The target is a bacterial PemK-like protein.

Target sequence: MEIKQGYSYHIKDEFFDFVQDKYLMGNKENGNYRPHFLAIQDTKNEELYWMIPISSQVDKYKIIIEKKIKRYGKCNTIIIGKFAGRDNAFLIQNAFPIIKKFFDHVHTIENNPIMIHSKLNRELTVNLREVIAMYRRGIHLIFPDIDYIQGKMEELLNVR

Starting minibinder: NSAEEEEYAAFQARAKELIRERRPDLSDREVERIANQMWHEYEESDDDSDIDAAIEALVEAFLQ

The predicted pose of the binder on its target:
Amino acid sequence: MEIKQGYSYHIKDEFFDFVQDKYLMGNKENGNYRPHFLAIQDTKNEELYWMIPISSQVDKYKIIIEKKIKRYGKCNTIIIGKFAGRDNAFLIQNAFPIIKKFFDHVHTIENNPIMIHSKLNRELTVNLREVIAMYRRGIHLIFPDIDYIQGKMEELLNVR
Amino acid sequence: NSAEEEEYAAFQARAKELIRERRPDLSDREVERIANQMWHEYEESDDDSDIDAAIEALVEAFLQ
């Protein structure tokens, strides 16, 4: 399977069973497997991919966005954007690192991989890099324990 | 991000103070974990109460 930045993928249940992080979003939403947007291939370890889960609960996340804008003047952790022709929430606050082993397949409609608008792609990438940098400084605006998850992924890469 | 970073830091400092006051038996790691859980709940809450009142309510909920 060729893995490309800017496409979305379905993740194997085994990933979630292995890392057991309660703040990772469930692998299903309304009975359907969740697509995850591949935002970043890590520059220091090209075998690590940073994924942004996608949710159809737009109304819920709009309320959170409005709250953050009111309090802080902006929101860099949630973006509402088009996915497969419909508004969806891209949840940077639930992002996580993963390795190729746990990718199941590319998300498609009628065998066509889903692409997003280039402006949205760039915004997701820029915001995710910023939020990861904040996390590394101790400001945990990402809910999953991404340092722990990255360590688990690196352990698997070293056993190969 | 400076306004959110300042609120995060203030939230963590106050939450940890209250947790340690009520549960002096908890380790620093346990205190940090609870404070992080409180922050996650606070961020996704639609409660408009001031931050100090929110922290006090969350400490009661998490520590029972």

All structures and changes in binding described here were predicted by computation, and none was measured.

## Trial 1: position 39

The mutation p.Trp39Phe, in the binder's second helix, gave a better predicted binder and became the baseline. Tryptophan had only grazed target Tyr72, His140 and Leu141, and phenylalanine still only brushed Tyr72 and Leu141. The gains lay elsewhere: a salt bridge from binder Glu7 to target Arg71, and hydrogen bonds from binder Glu32 and Glu43 to target His140 and Tyr72, respectively. The smaller ring may have let these neighbours settle into place.

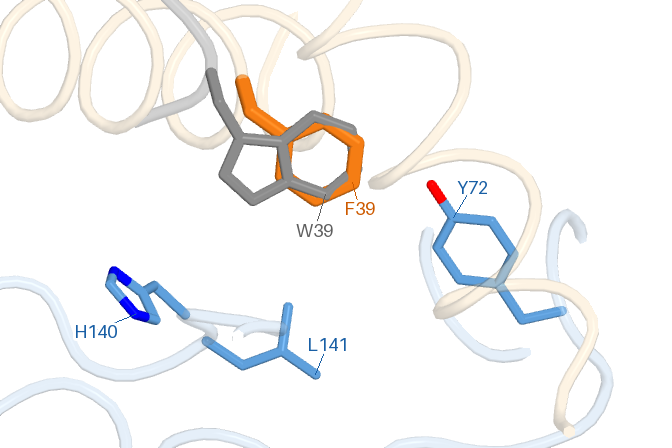
p.Trp39Phe near target Tyr72, His140 and Leu141, with the old side chain gray, the new one orange and target residues blue. Only one of the repeated predictions is pictured each time, with dashes for its possible hydrogen bonds; only those that persist from model to model count as bonds in the text.

## Trial 2: position 40

With p.His40Tyr, also in helix 2, the design was a poorer predicted binder than the baseline. Histidine had rested against target Leu141 and Phe143, whereas tyrosine lay against Tyr23 and Phe143. Binder Arg29 lost its packing with target Tyr148, and binder Arg33 with target Tyr23, so the larger ring may have disturbed the helix in this setting.

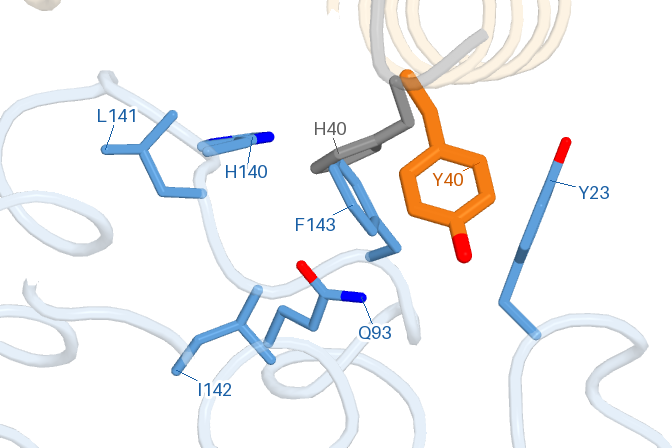
p.His40Tyr near target Tyr23, Leu141 and Phe143.

## Trial 3: positions 8, 42 and 44

Together, p.Tyr8Trp, p.Tyr42Ala and p.Glu44Ala made a far poorer predicted binder, which could not be placed reliably on the target. Binder Tyr8, in helix 1, had lain against target Ile139 and His140 and hydrogen-bonded to the His140 backbone. The alanines removed side chains that had met target Arg71 and Ile64. Any of these changes could have been responsible.

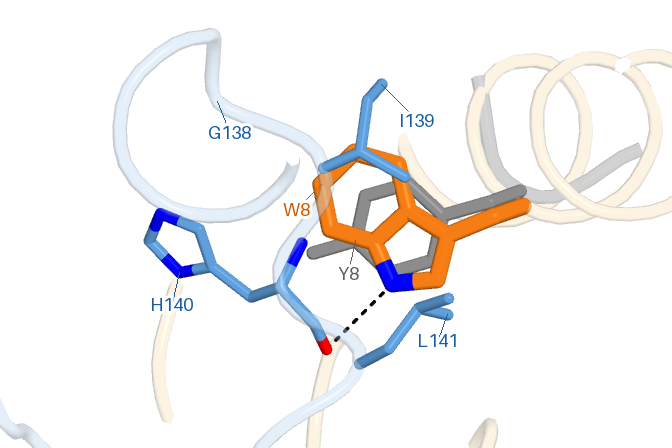
p.Tyr8Trp beside target Ile139 and His140.

## Trial 4: position 47

The loop mutation p.Asp47Glu left the design neither a better nor a poorer predicted binder, and the baseline stayed. Both acids only skimmed target Arg71, so the extra length brought no salt bridge.

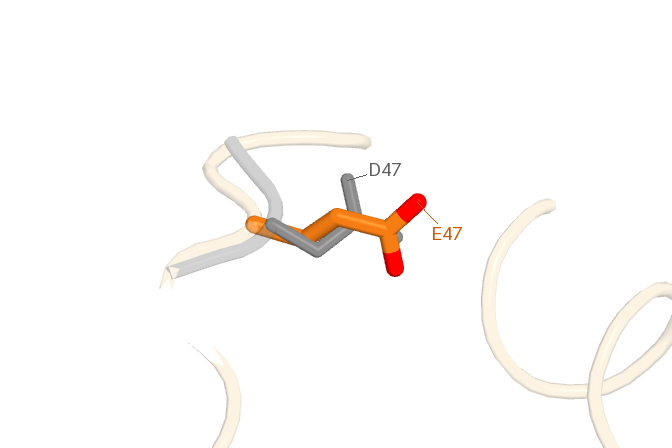
p.Asp47Glu, with no target residue close enough to be drawn.

## Trial 5: positions 3, 5 and 37

A poorer predicted binder came from p.Ala3Tyr, p.Glu5Gln and p.Gln37Phe. Binder Gln5 stayed against target Met134 and Ile139 but, being neutral, lost the salt bridge to Arg137. Binder Tyr3 made less contact with target Tyr72 than alanine had, and binder Glu7 lost its bridge to target Arg71. These losses apparently outweighed new packing of binder Phe37 with target Phe143 and binder Asn1 with target Tyr72.

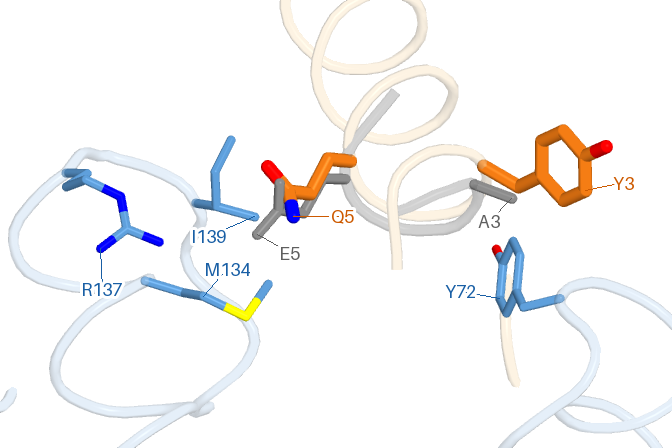
p.Glu5Gln and p.Ala3Tyr near target Tyr72, Met134, Arg137 and Ile139.

## Trial 6: positions 8, 29 and 32

Combining p.Tyr8Pro, p.Arg29Tyr and p.Glu32Pro produced a far poorer predicted binder with no dependable binding position. The prolines replaced side chains that had hydrogen-bonded to target His140, and binder Tyr29 lacked the charge that had paired with target Asp145. Proline also cannot donate a backbone hydrogen bond, so helices 1 and 2 may have been distorted.

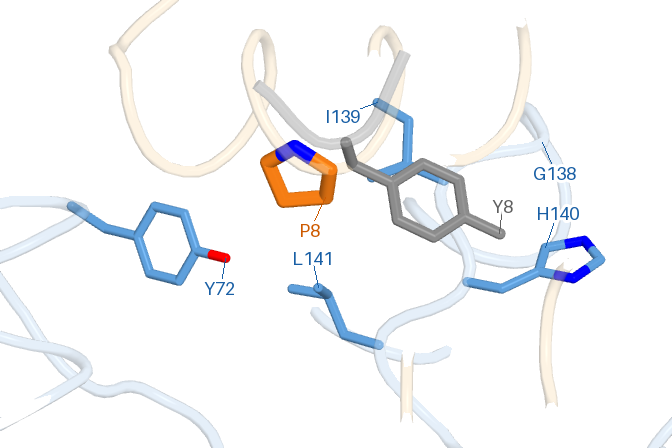
p.Tyr8Pro beside target Ile139, His140 and Leu141.

## Trial 7: positions 1, 7 and 40

The variant carrying p.Asn1Tyr, p.Glu7Ala and p.His40Leu was a far poorer predicted binder. Binder Ala7 still touched target Tyr72, but lost the hydrogen bond to it and the salt bridge to Arg71. Binder Leu40 kept target Phe143 while losing Leu141, and binder Tyr1 merely grazed target Arg137. The missing carboxylate was a plausible cause, though it was not tested alone.

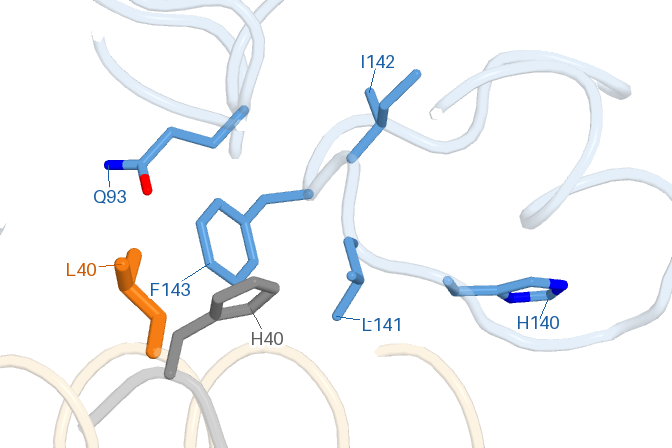
p.His40Leu near target Leu141 and Phe143.

## Trial 8: positions 5, 7 and 39

After p.Glu5Ala, p.Glu7His and p.Phe39Gln, the design was a far poorer predicted binder, and its placement was uncertain. Helix 1 had given up the acids that paired with target Arg137 and Arg71. Glutamine also put a polar group near target Tyr72 and Leu141, where a hydrophobic ring probably fitted better.

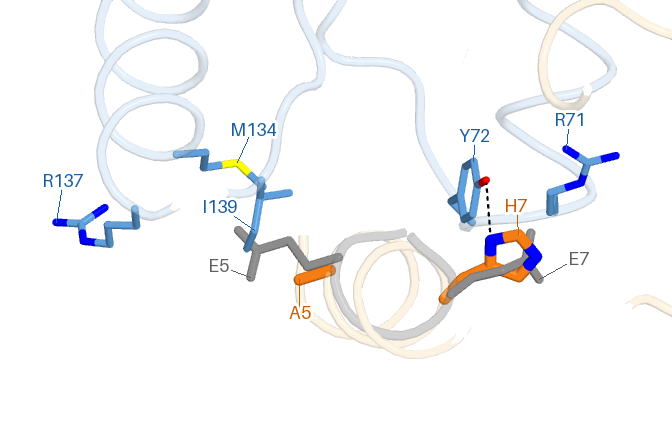
p.Glu7His and p.Glu5Ala near target Arg71, Tyr72 and Arg137.

## Trial 9: positions 8, 43 and 44

Introducing p.Tyr8Leu, p.Glu43Ile and p.Glu44Val resulted in a far poorer predicted binder. Binder Leu8 kept its packing but lost the hydrogen bond to the target His140 backbone. Binder Ile43 likewise stayed against target Lys68 and Tyr72 without glutamate's salt bridge and hydrogen bond. Binder Val44 gained a backbone hydrogen bond to target Lys67, while binder Tyr42 lost its packing with target Arg71. Hydrophobic contact seemed an inadequate replacement for the polar bonds.

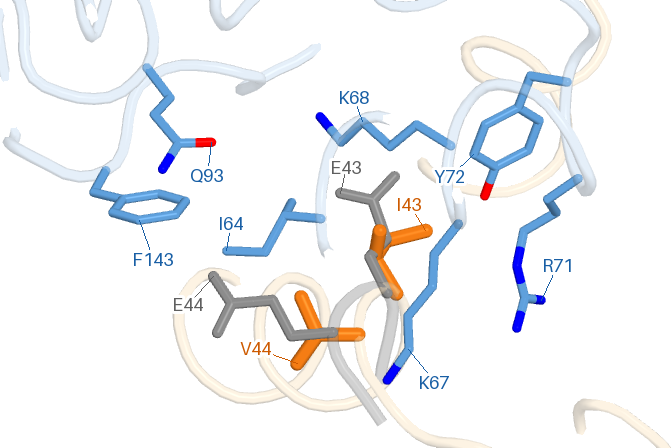
p.Glu43Ile and p.Glu44Val near target Ile64, Lys67, Lys68 and Tyr72.

## Trial 10: positions 4, 39 and 46

The mutations p.Glu4Asp, p.Phe39Val and p.Asp46Asn yielded a far poorer predicted binder, for which no trustworthy complex emerged. Binder Glu4 had formed a salt bridge with target Lys68, which the shorter aspartate may not have reached. Asparagine removed the loop charge that had paired with target Lys67, and valine took away the ring at binder position 39.

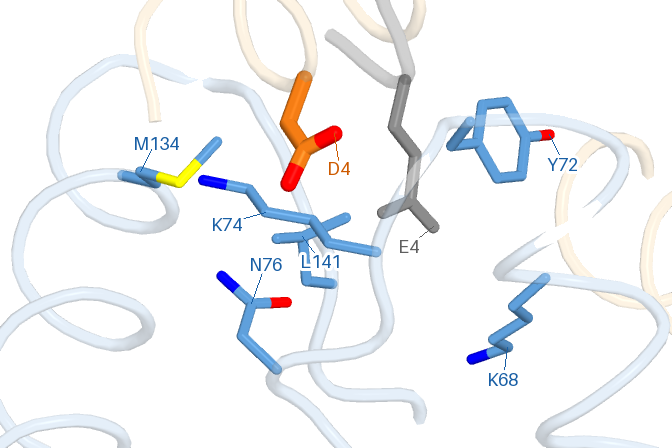
p.Glu4Asp near target Lys68, Tyr72 and Leu141.

## Trial 11: positions 3, 43 and 46

With p.Ala3Leu, p.Glu43Leu and p.Asp46Asn, the result was a poorer predicted binder. Binder Leu3 still met target Tyr72, but binder Leu43 and Asn46 made only glancing contacts, losing the salt bridges to target Lys68 and Lys67. Binder Arg29 and Glu32 also lost their bonds to target Asp145 and His140. New hydrogen bonds from binder Tyr42 and Glu44 evidently did not compensate.

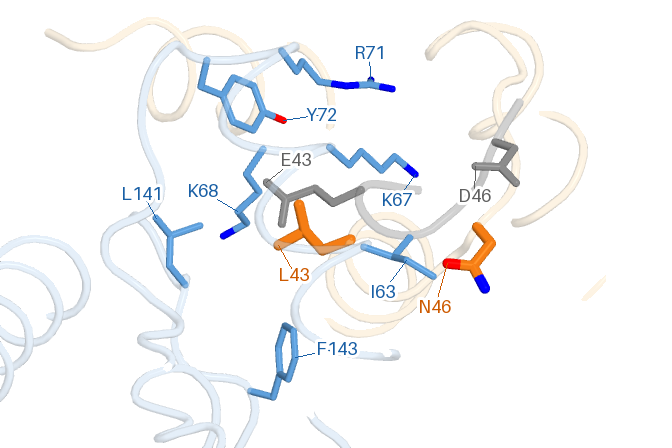
p.Glu43Leu and p.Asp46Asn near target Ile63, Lys67, Lys68 and Tyr72.

## Trial 12: position 51

In helix 3, p.Ile51Leu gave an essentially unchanged predicted binder, and the baseline was retained. Neither side chain made lasting contact with the target. Elsewhere, binder His40 and Asp47 gained hydrogen bonds, while binder Glu7 lost its salt bridge and Arg29 its packing, with no clear net effect.

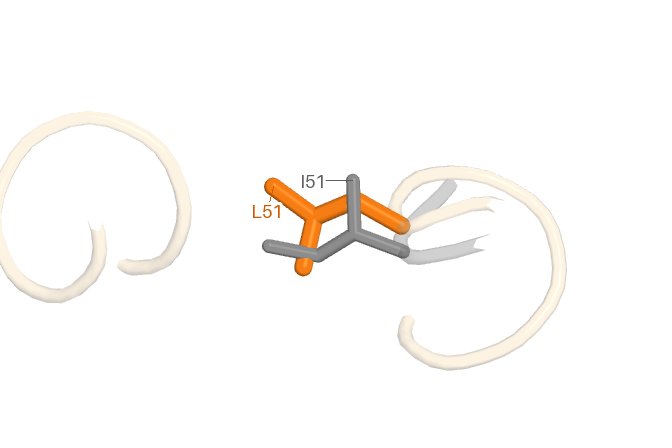
p.Ile51Leu, with no target residue near enough to be shown.

## Trial 13: positions 7, 40 and 43

A far poorer predicted binder followed p.Glu7Lys, p.His40Phe and p.Glu43Lys, and it could not be docked with confidence. The glutamates had paired with target Arg71 and Lys68 and hydrogen-bonded to Tyr72, so the lysines probably turned attraction into repulsion. The effect of binder Phe40 could not be separated out.

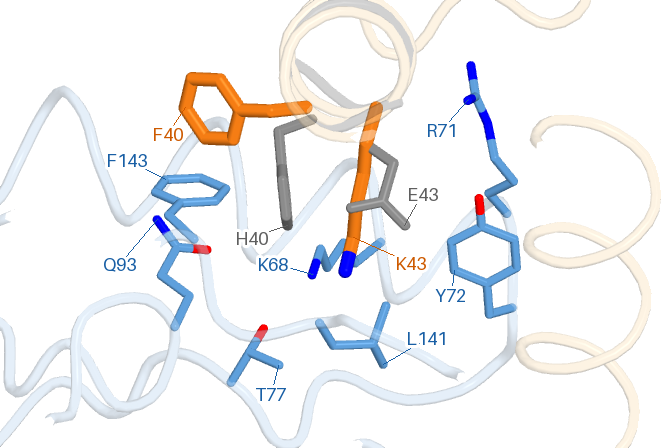
p.His40Phe and p.Glu43Lys near target Lys68, Tyr72, Leu141 and Phe143, with the variant laid onto the earlier design's pose.

## Trial 14: positions 3, 32 and 33

The set p.Ala3Lys, p.Glu32Ile and p.Arg33Glu made the design a far poorer predicted binder. Binder Arg33 had formed salt bridges with target Asp21 and Asp145; glutamate, likely repelled by them, only brushed target Lys22. Binder Ile32 lost contact with target His140. Although binder Lys3 gained a hydrogen bond to the target Arg71 backbone, binder Glu4 and Arg29 lost their salt bridges, and Glu7 its hydrogen bond.

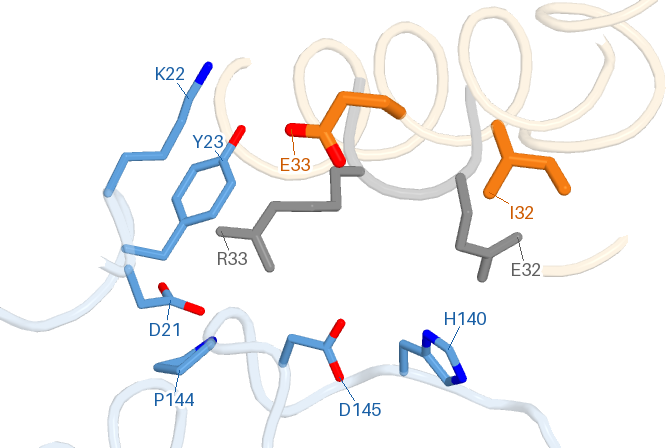
p.Arg33Glu and p.Glu32Ile near target Asp21, Lys22, His140 and Asp145.

## Trial 15: positions 40, 42 and 44

Making p.His40Trp, p.Tyr42Glu and p.Glu44Asp led to a poorer predicted binder. Binder Trp40 exchanged target Leu141 for Tyr23 and hydrogen-bonded to the His140 backbone, while binder Glu42 and Asp44 formed salt bridges with target Arg71 and Lys67. Packing with target Arg71 and Ile64 was lost, as was binder Glu7's hydrogen bond to target Tyr72. With so much gained, the contacts did not clearly explain the decline.

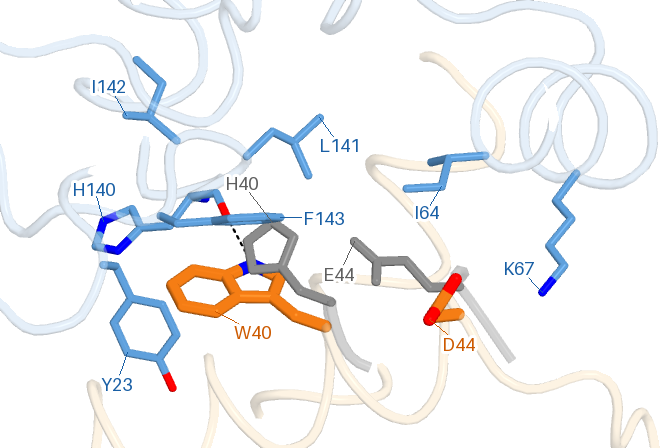
p.His40Trp and p.Glu44Asp near target Tyr23, Ile64, Lys67, His140 and Phe143.

## Trial 16: positions 9, 32 and 47

Together, p.Ala9Leu, p.Glu32Gln and p.Asp47Leu gave a better predicted binder, which became the baseline. Binder Leu9 reached target Ile139, where alanine had made no steady contact. Binder Gln32 stayed against target His140 without the hydrogen bond, and binder Leu47 still only skimmed target Arg71. Packing with target Leu141 passed from binder His40 to Phe39. Added hydrophobic contact may have helped, but no mutation could be credited individually.

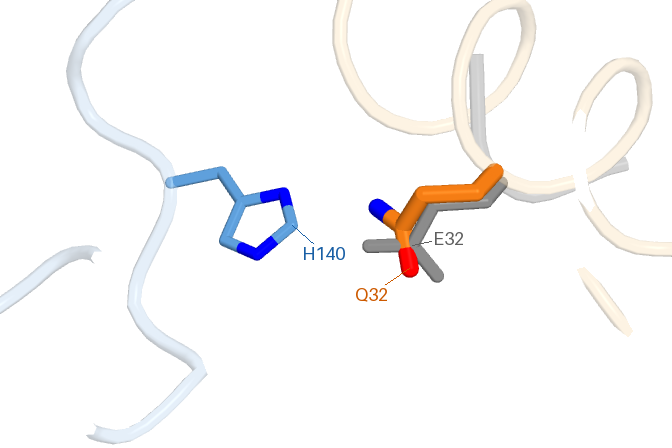
p.Glu32Gln beside target His140.

## Trial 17: position 42

With p.Tyr42Phe, the design was about as good a predicted binder as the baseline, which was kept. Removing the hydroxyl ended a hydrogen bond to target Arg71, and the ring only lightly touched Arg71 and Tyr72. That bond therefore seemed to contribute little.

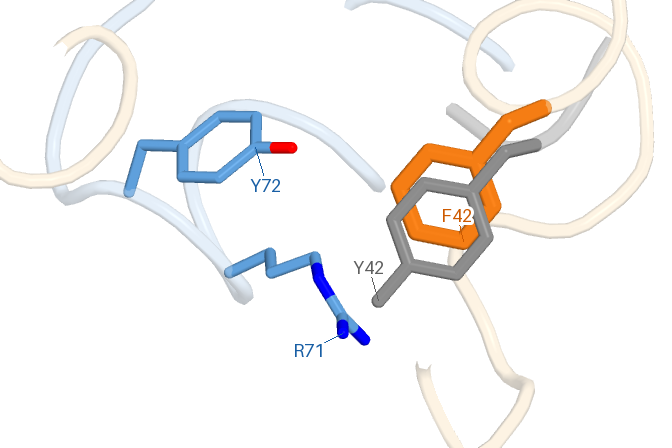
p.Tyr42Phe near target Arg71 and Tyr72.

## Trial 18: positions 30, 36 and 39

The helix 2 mutations p.Glu30Thr, p.Asn36Gln and p.Phe39Thr produced a far poorer predicted binder with no reliable placement. Binder Glu30 had made no lasting target contact, but binder Asn36 had hydrogen-bonded to the target His140 backbone, and binder Phe39 had rested on target Leu141. A longer amide and a small polar residue may have fitted these sites badly.

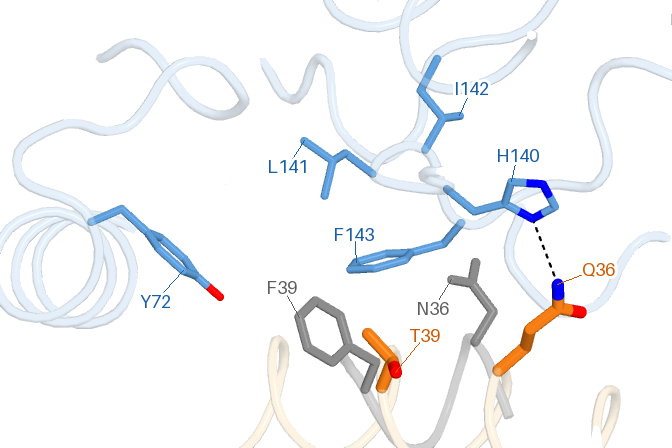
p.Asn36Gln and p.Phe39Thr near target His140, Leu141 and Phe143.

## Trial 19: positions 36, 37 and 40

The combination of p.Asn36Asp, p.Gln37Gly and p.His40Tyr was a better predicted binder and became the baseline. Binder Asp36 hydrogen-bonded to target His140 itself instead of its backbone. Binder Gly37 largely gave up target Tyr23, which binder Tyr40 now met along with Phe143. Binder Arg33 and Phe39 gained contacts with target Phe143, while binder Arg29, Tyr42 and Glu44 lost some of theirs. Since p.His40Tyr alone had given a poorer predicted binder in trial 2, context evidently mattered; glycine may have made room for the ring.

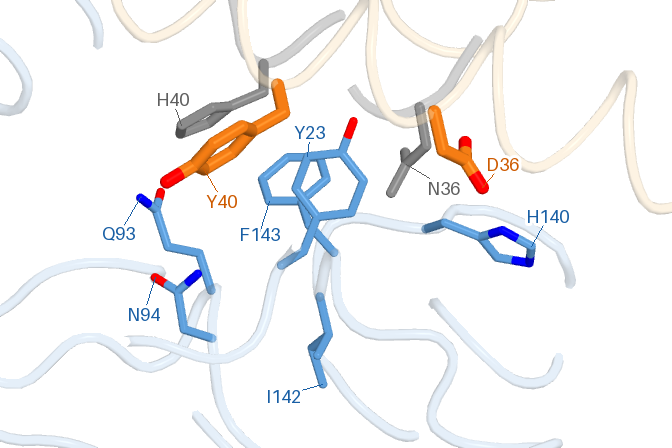
p.Asn36Asp and p.His40Tyr near target Tyr23, His140 and Phe143.

## The final design

The best design came from trial 19 and carried p.Ala9Leu, p.Glu32Gln, p.Asn36Asp, p.Gln37Gly, p.Trp39Phe, p.His40Tyr and p.Asp47Leu. It was a far better predicted binder than the start, with a confidently modelled interface.

Final sequence: NSAEEEEYLAFQARAKELIRERRPDLSDREVQRIADGMFYEYEESDLDSDIDAAIEALVEAFLQ

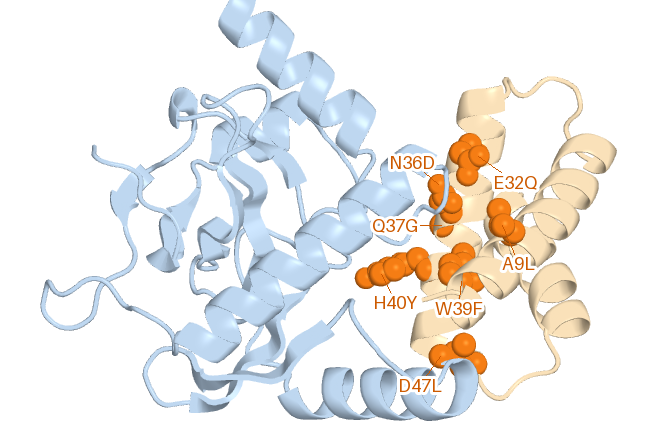
The final complex, with the target pale blue, the binder pale orange and side chains that differ from the start as orange spheres.

## What the target wants

The predictions favored charges matched to the target. Binder Glu4 and Glu43 paired with target Lys68, binder Glu7 with target Arg71, and binder Glu5 with target Arg137. At the acidic patch, binder Arg29 and Arg33 met target Asp145, with Arg33 also reaching Asp21.

Along the target's loop from Ile139 to Phe143, they favored hydrophobic packing supported by hydrogen bonds. Binder Tyr8 and Leu9 covered target Ile139, binder Tyr8 and Asp36 bonded to target His140, and binder Phe39 lay against target Leu141 and Phe143. Tyrosine at binder position 40 was favored only alongside Asp36 and Gly37, in the later baseline. Conservative swaps at binder positions 42, 47 and 51 made little difference.

The predictions argued against neutralizing or reversing those charges, replacing binder Tyr8, putting proline in the helices, or using small or polar residues at binder position 39. These warnings came from combined mutations, so each position's share remained uncertain. Among the single mutations, only the change from tryptophan to phenylalanine at binder position 39 gave a better predicted binder.